The target is a DUF1934 domain-containing protein from Bacillaceae: MAQPLKKSVHVRLKSTICHPNVEKETFDIETTGELTLKGNQSYLVYEEVQDEKIVRTTVKLGGKSALILRSGGVKMRLPFESGELQTGSYDTDYGTLMITTNTTHLHFEDGYFHVEYELLINDEVAGTYTLELIYTEAD

The starting binder is a 116-residue nanobody: QLQLVESGGGLVQAGGSLRLSCTASGSSILMGWFRQGPGKEREFVAVITTESGRTYYVDSVKGRFTISRDNAKNTLYLQMNSLKSEDTAVYYCAALGRLYILREYWGKGTRVTVSS

Here is the predicted structure of the unmutated complex.
């Protein structure tokens, strides 16, 4: 059985939201993280500070699907599978929101993850997102 | 970052009315009001979706409170009528931002005191 391969990576994330009546909005971060390769699965983990709280993000890639988990200052489960509505959650100290993704494009390869999806919150379309992650081995 | 600033709190007699306002510095998917009464945990009051304007309320305020939003001013309102002593709380504006994966933002709160 192959041992998991772990390595430090530089992470660049770009998220863009498009809505018919709103200017395009973009979020762009650079950070460091850890990539774990196990079988045909990739696990990318990185942390960021939001409102003085540490938020840990785990991106699981494999097969025909992806999963983003966020924990710490937030608690969120955001699943993706092309052609399938997927149900996730966004937990706050004050309540849980049901979230749904309608994934229209999903692609990943070594060092790259790209997803396009509609986000629904309580069955109402909240926006259309493009998320790109680039992660490269750190020296 | 999205900043939220509440105003409109104060002291009011039972049966009276107040209107709370919250101005946002950026865009959001949802905006809402939460409150924390003396010795209680923070609880949901009302939420409005930014695009469609659909509203949801906790049962204890239905028929008495109305949430609304002025999109041009990026301002959220809570009209509170028929106030009861149990409505005494610090009221917080909250928003779910559009950027990144999702981010929750909170105001600092505005105090409402309902006296008999």
């Amino acid at each position: 059985m192959a041992q998991p391969l772990k390595k430090s990576v530089h992470v660049r994330l770009k998220s863009t939201i498009c809505h018919p009546n709103v200017e395009k909005e973009t979020f762009d971060i650079e950070t460091t993280g850890e990539l774990t390769l196990k079988g045909n699965q990739s696990y990318l983990v990185y942390e960021e500070v939001q409102d003085e709280k540490i938020v840990r993000t785990t991106v699981k890639l494999g097969g025909k699907s992806a999963l983003i988990l966020r924990s710490g200052g937030v608690k969120m489960r955001l699943p993706f599978e092309s052609g399938e509505l997927q149900t996730g959650s966004y937990d706050t100290d004050y309540g849980t929101l049901m979230i749904t993704t309608n994934t229209t494009h999903l692609h990943f390869e070594d060092g790259y993850f790209h997803v396009e999806y509609e986000l629904l919150i309580n069955d109402e379309v909240a926006g259309t997102y493009t998320l790109e992650l680039i992660y490269t081995e750190a020296d | 970052q999205l900043q939220l600033v509440e105003s409109g709190g104060g002291l009011v007699q039972a049966g009276g009315s107040l209107r709370l306002s919250c101005t946002a510095s950026g865009s959001s998917i949802l905006m809402g009001w939460f409150r924390q009464g003396p010795g209680k945990e923070r609880e949901f009051v009302a939420v409005i979706t930014t695009e469609s304007g659909r509203t949801y309320y906790v049962d204890s305020v239905k028929g008495r409170f109305t949430i609304s939003r002025d999109n041009a001013k990026n301002t959220l309102y809570l009209q509170m009528n028929s106030l009861k002593s149990e409505d005494t709380a610090v009221y917080y504006c909250a928003a779910l931002g559009r950027l990144y994966i999702l981010r929750e933002y909170w105001g600092k709160g505005t105090r409402v005191t309902v006296s008999s």

The site lies mostly on the target's β-strands, which present hydrophobic side chains such as F27, M76, Y90, L119 and I121 alongside the charged R70 and E124. Target loops add H19, V22, D93 and Y94. Numbering is sequential along each chain and follows no antibody scheme. All structures and effects here come from comparing computed models, and none is measured.

## Mutant 1: Y100L

Binder Y100 rests against target L13, F27 and R70 and hydrogen-bonds to Y46 and E48. Y100L is predicted to make the nanobody bind worse, so the starting design stays. The mutant cannot be placed reliably, and we can only suspect that leucine is a poor match for these partly polar surroundings.

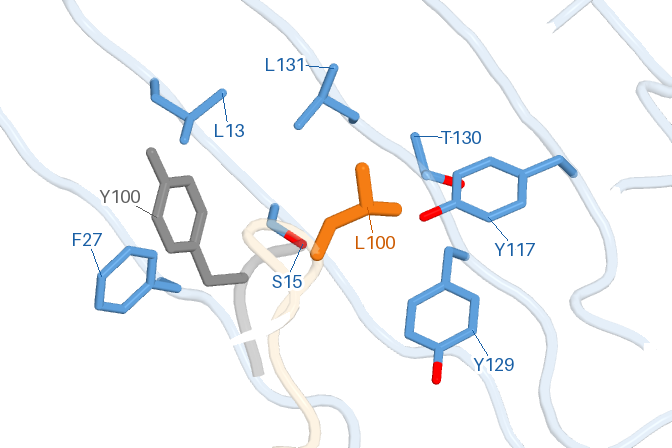
Y100L, with the old side chain gray, the new one orange, and target residues including L13, F27 and Y129 blue. The close-ups each come from a single predicted structure, whose polar contacts are dashed; some don't hold up in repeat predictions, and the text doesn't count them.

## Mutant 2: T49W

Binder T49 touches and hydrogen-bonds to target E124. Introducing T49W greatly improves the predicted affinity, and the mutation is carried forward. The tryptophan gives up the hydrogen bond but spreads across target I121, N122 and E124, so the gain probably comes from burying more surface. Elsewhere, binder L30 reaches target Y94, and binder R42 forms a salt bridge with target D93.

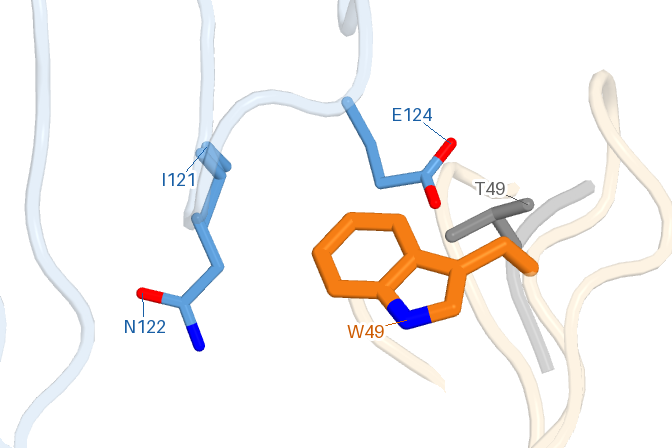
T49W beside target I121, N122 and E124.

## Mutant 3: V47F, L99N, L102N

Binder V47 touches target Y94, binder L99 lies along target I17 and E25 to F27, and binder L102 sits among target M76, Y90, L119 and I121. The predicted outcome is a gain of affinity, and all three mutations are kept.

F47 stays on target Y94, N99 only grazes the surface, and N102 trades most of the leucine's packing for hydrogen bonds to target Y90 and Y129. This mutant alone cannot tell us which change helps.

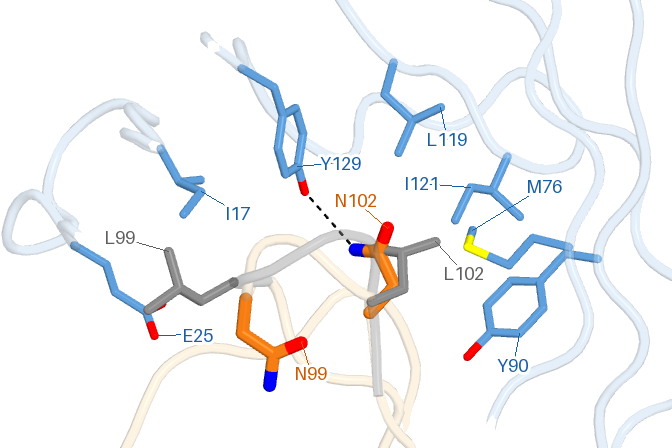
L102N and L99N among target I17, E25, M76, Y90 and Y129.

## Mutant 4: L96F

Binder L96 leans on target Y90. With L96F, the nanobody is expected to grip far worse, and leucine stays. No dependable binding arrangement emerges; perhaps the rigid ring is too large for the space beside Y90.

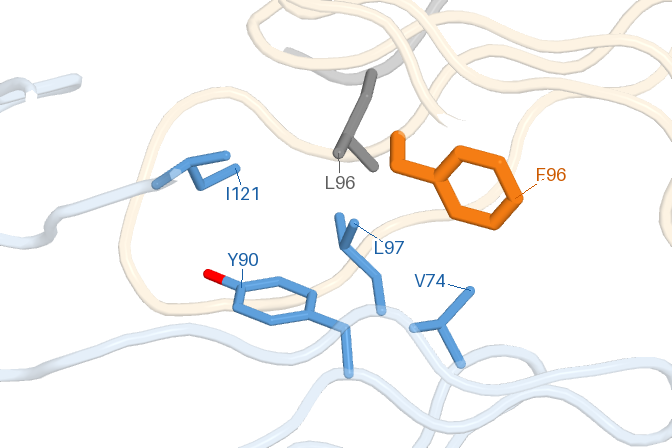
L96F with target V74, Y90, L97 and I121.

## Mutant 5: S27R, Y100F, E104D

Binder S27 touches target V22, and binder E104 lies against target T92 and D93. Binder Y100 contacts target L13, S15, I17, F27 and R70 and hydrogen-bonds to E48. In the model, these mutations seem strongly unfavorable to binding, and none is kept. The complex is too uncertain to say whether the bulky arginine, the missing hydroxyl or the shorter acid is responsible.

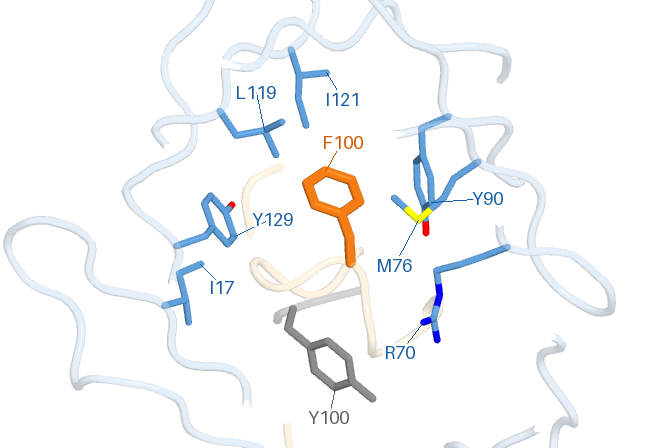
Y100F with target residues including I17, R70 and Y129.

## Mutant 6: S27D, E51Y, R54L

Binder S27 sits on target V22, and binder E51 hydrogen-bonds to target H19. Binder R54 pairs with target E124 and bonds to the N122 backbone. Together the mutations make predicted binding far worse and are dropped. There is no trustworthy pose to inspect, though losing a salt bridge while adding an acid near an acidic surface could be costly.

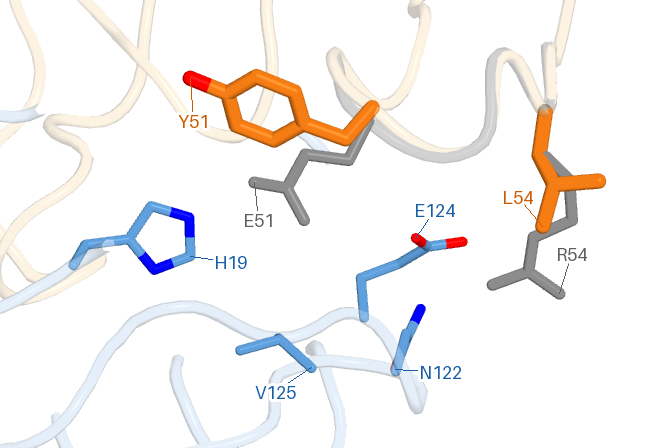
R54L and E51Y, laid onto the earlier design's pose, near target H19, N122 and E124.

## Mutant 7: S27I, G32L, S52N

Binder S27 contacts target V22, binder G32 just brushes target Y94, and binder S52 hydrogen-bonds to target E124. This trio gives a severely compromised computed affinity and is set aside. The model settles on no clear orientation. Crowding where the glycine was is plausible, but cannot be separated from the other changes.

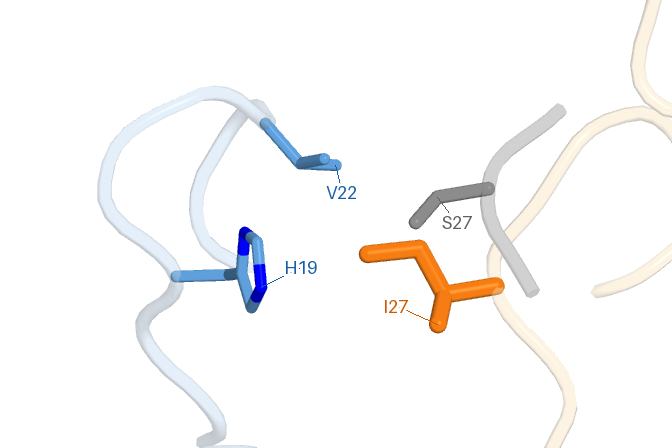
S27I near target H19 and V22.

## Mutant 8: F47Y, W49Y, Y100S

Binder F47 rests on target Y94, binder W49 covers target I121, N122 and E124, and binder Y100 occupies the patch around target L13 and F27. The prediction is essentially no change in affinity, so the best design so far stands.

Y47 still meets target Y94, while Y49 touches target E124 and hydrogen-bonds to N122. S100 lies against target S15, T16, I17 and F27, and binder I101 loses some packing. A large ring at position 100 thus looks dispensable in this combination. Serine's polarity may suit the site better than leucine does, or the other mutations may compensate.

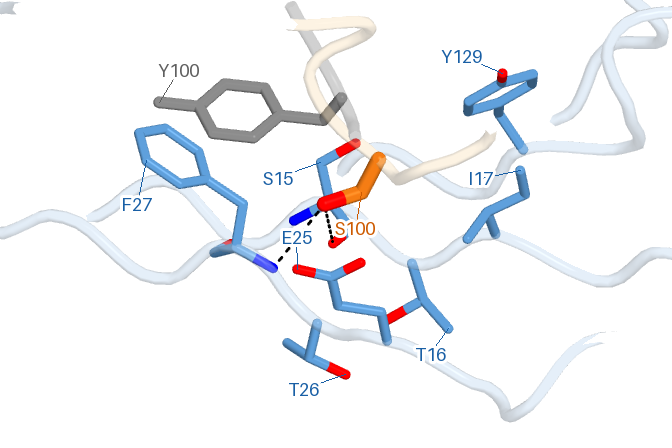
Y100S with target residues including S15, T16, I17 and F27.

## Mutant 9: R98A

Binder R98 lies against target H19, hydrogen-bonds to the target A126 backbone, and uses its own backbone to bond to target Y129. With R98A, the modelled grip is far weaker, and arginine stays. Alanine preserves only the bond to Y129, and binder R54 and Y100 also lose contacts. The arginine side chain probably both anchors its loop and steadies neighboring interactions.

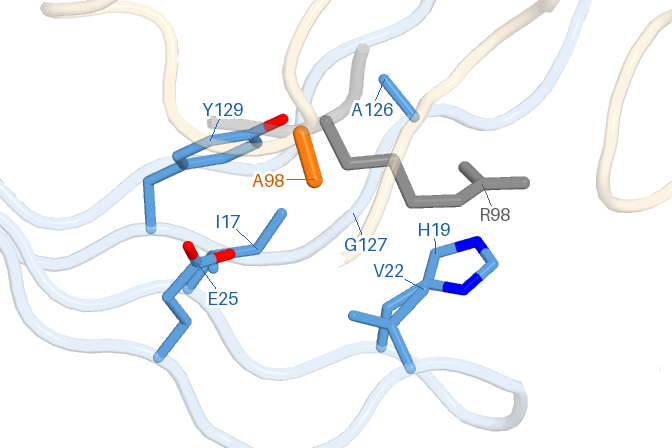
R98A with target residues including H19, A126 and Y129.

## Mutant 10: S27F, F47L, A95V

Binder S27 touches target V22, while binder F47 and A95 both meet target Y94, by packing and by a backbone hydrogen bond respectively. The combination appears highly unfavorable to predicted binding and is discarded. Its placement is unreliable, so disruption around target Y94 is only a guess.

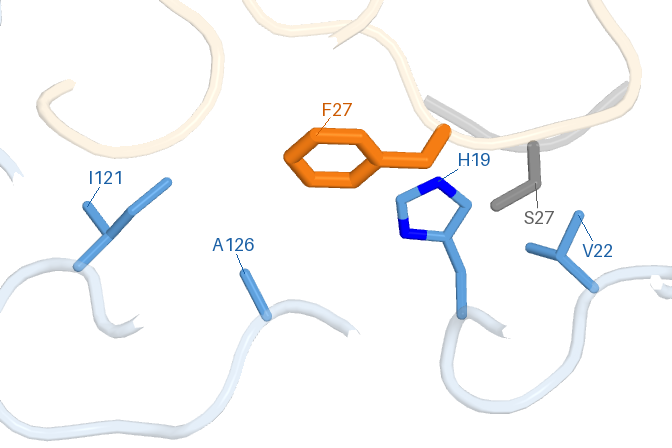
S27F with target H19, V22, I121 and A126.

## Mutant 11: N102L

Binder N102 touches target Y90 and hydrogen-bonds to it and to Y129. Returning to leucine is predicted to make the nanobody bind better, and this becomes the best design so far.

L102 keeps the backbone bond to target Y90 and regains M76, L119 and I121, a greasy cluster that presumably prefers hydrocarbon to an amide. This suggests that mutant 3 owes its gain to V47F, L99N or both, in spite of L102N.

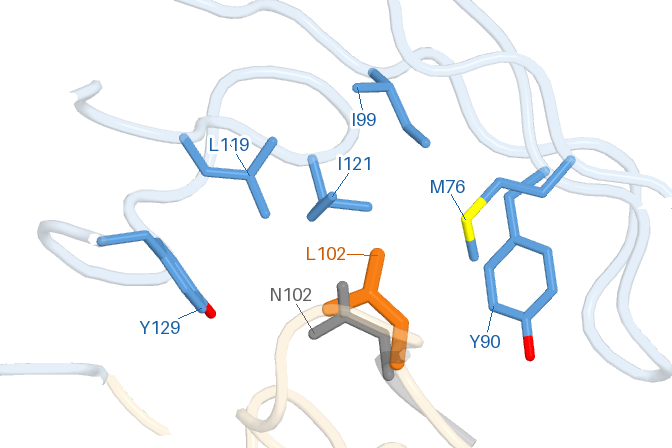
N102L among target M76, Y90, L119 and I121.

## Mutant 12: E51G, I101P, E104T

Binder E51 hydrogen-bonds to target H19, and binder I101 rests on target F27 and R70. Binder E104 touches target T92 and bonds to the D93 backbone, despite the nearby like charge. These mutations reduce the computed affinity and are not kept.

P101 touches target Q50 and makes a backbone bond to R70, but G51 and T104 make only glancing contacts. The glutamates' lost hydrogen bonds may contribute, though no mutation is isolated.

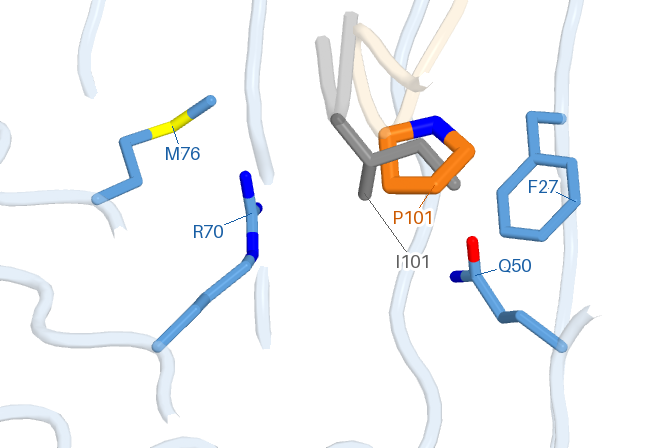
I101P with target F27, Q50, R70 and M76.

## Mutant 13: G32H

Binder G32 is only just within reach of target Y94. The predicted result of G32H is a large loss of affinity, so glycine stays. The histidine does lie against target Y94, but the backbone hydrogen bond from binder A94 to that tyrosine disappears. Glycine probably leaves room for the tyrosine to seat properly, so an added contact here need not be a useful one.

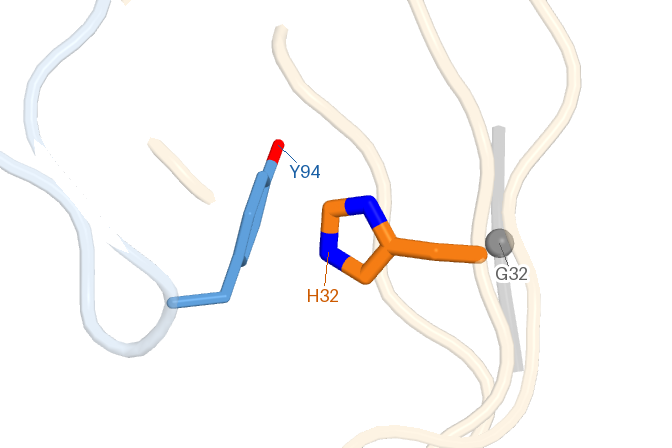
G32H beside target Y94.

## Mutant 14: L96F

Binder L96 still contacts target Y90, now with leucine back at binder position 102. With L96F, the predicted grip is again far worse, and the mutation is dropped. The pose is again uncertain, but the same result in both backgrounds suggests a real limit on size or shape.

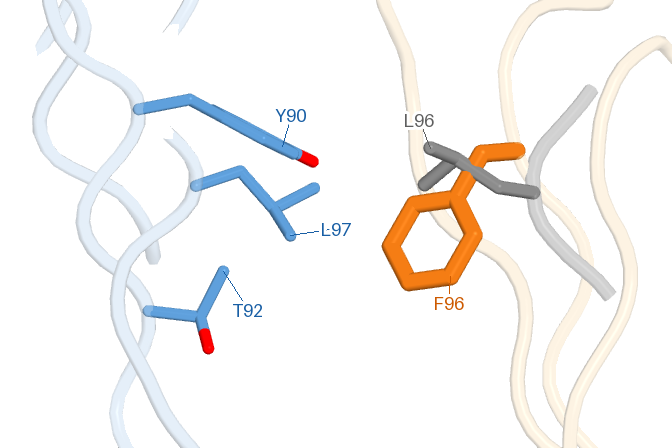
L96F with target Y90, T92 and L97.

## Mutant 15: L30F, E51G, I101P

Binder L30 touches target Y94, binder E51 bonds to target H19, and binder I101 meets target F27 and R70. Together the mutations seem inconsequential for predicted binding and are not adopted.

F30 reaches target L97 as well as Y94, P101 keeps the isoleucine's partners, and G51 has no lasting contact. Since mutant 12 shares E51G and I101P, either E104T hurts there, L30F compensates here, or both.

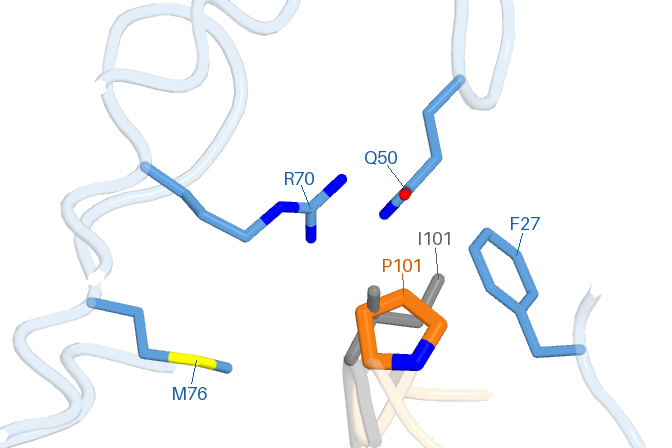
I101P beside target F27, Q50, R70 and M76.

The best design overall carries V47F, T49W and L99N and is predicted to bind far better than the start: QLQLVESGGGLVQAGGSLRLSCTASGSSILMGWFRQGPGKEREFVAFIWTESGRTYYVDSVKGRFTISRDNAKNTLYLQMNSLKSEDTAVYYCAALGRNYILREYWGKGTRVTVSS

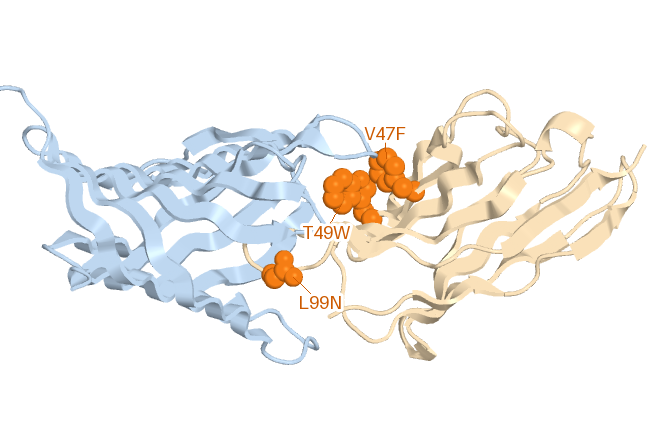
The final complex, with the target pale blue, the binder pale orange, and side chains that differ from the start as orange spheres.

The predictions favor a large aromatic at binder position 49, over target I121, N122 and E124. Tryptophan has the clearest support, and tyrosine is tolerated in combination. They also favor binder L102 in the hydrophobic cluster around target M76 and L119, binder L96 against target Y90, and binder R98 reaching the target A126 backbone. Target Y94 seems best accommodated by hydrophobic binder neighbors such as L30, F34 and F47, with G32 leaving it room.

At binder position 100, the models prefer tyrosine to leucine, although serine passes in one combination. Binder S27, S52, R54 and E104 are prudent to keep, but they change only in groups, so their individual importance is unknown. The clearest things to avoid in the binder, by these predictions, are bulk at 32, phenylalanine at 96, truncating R98 and a polar amide at 102.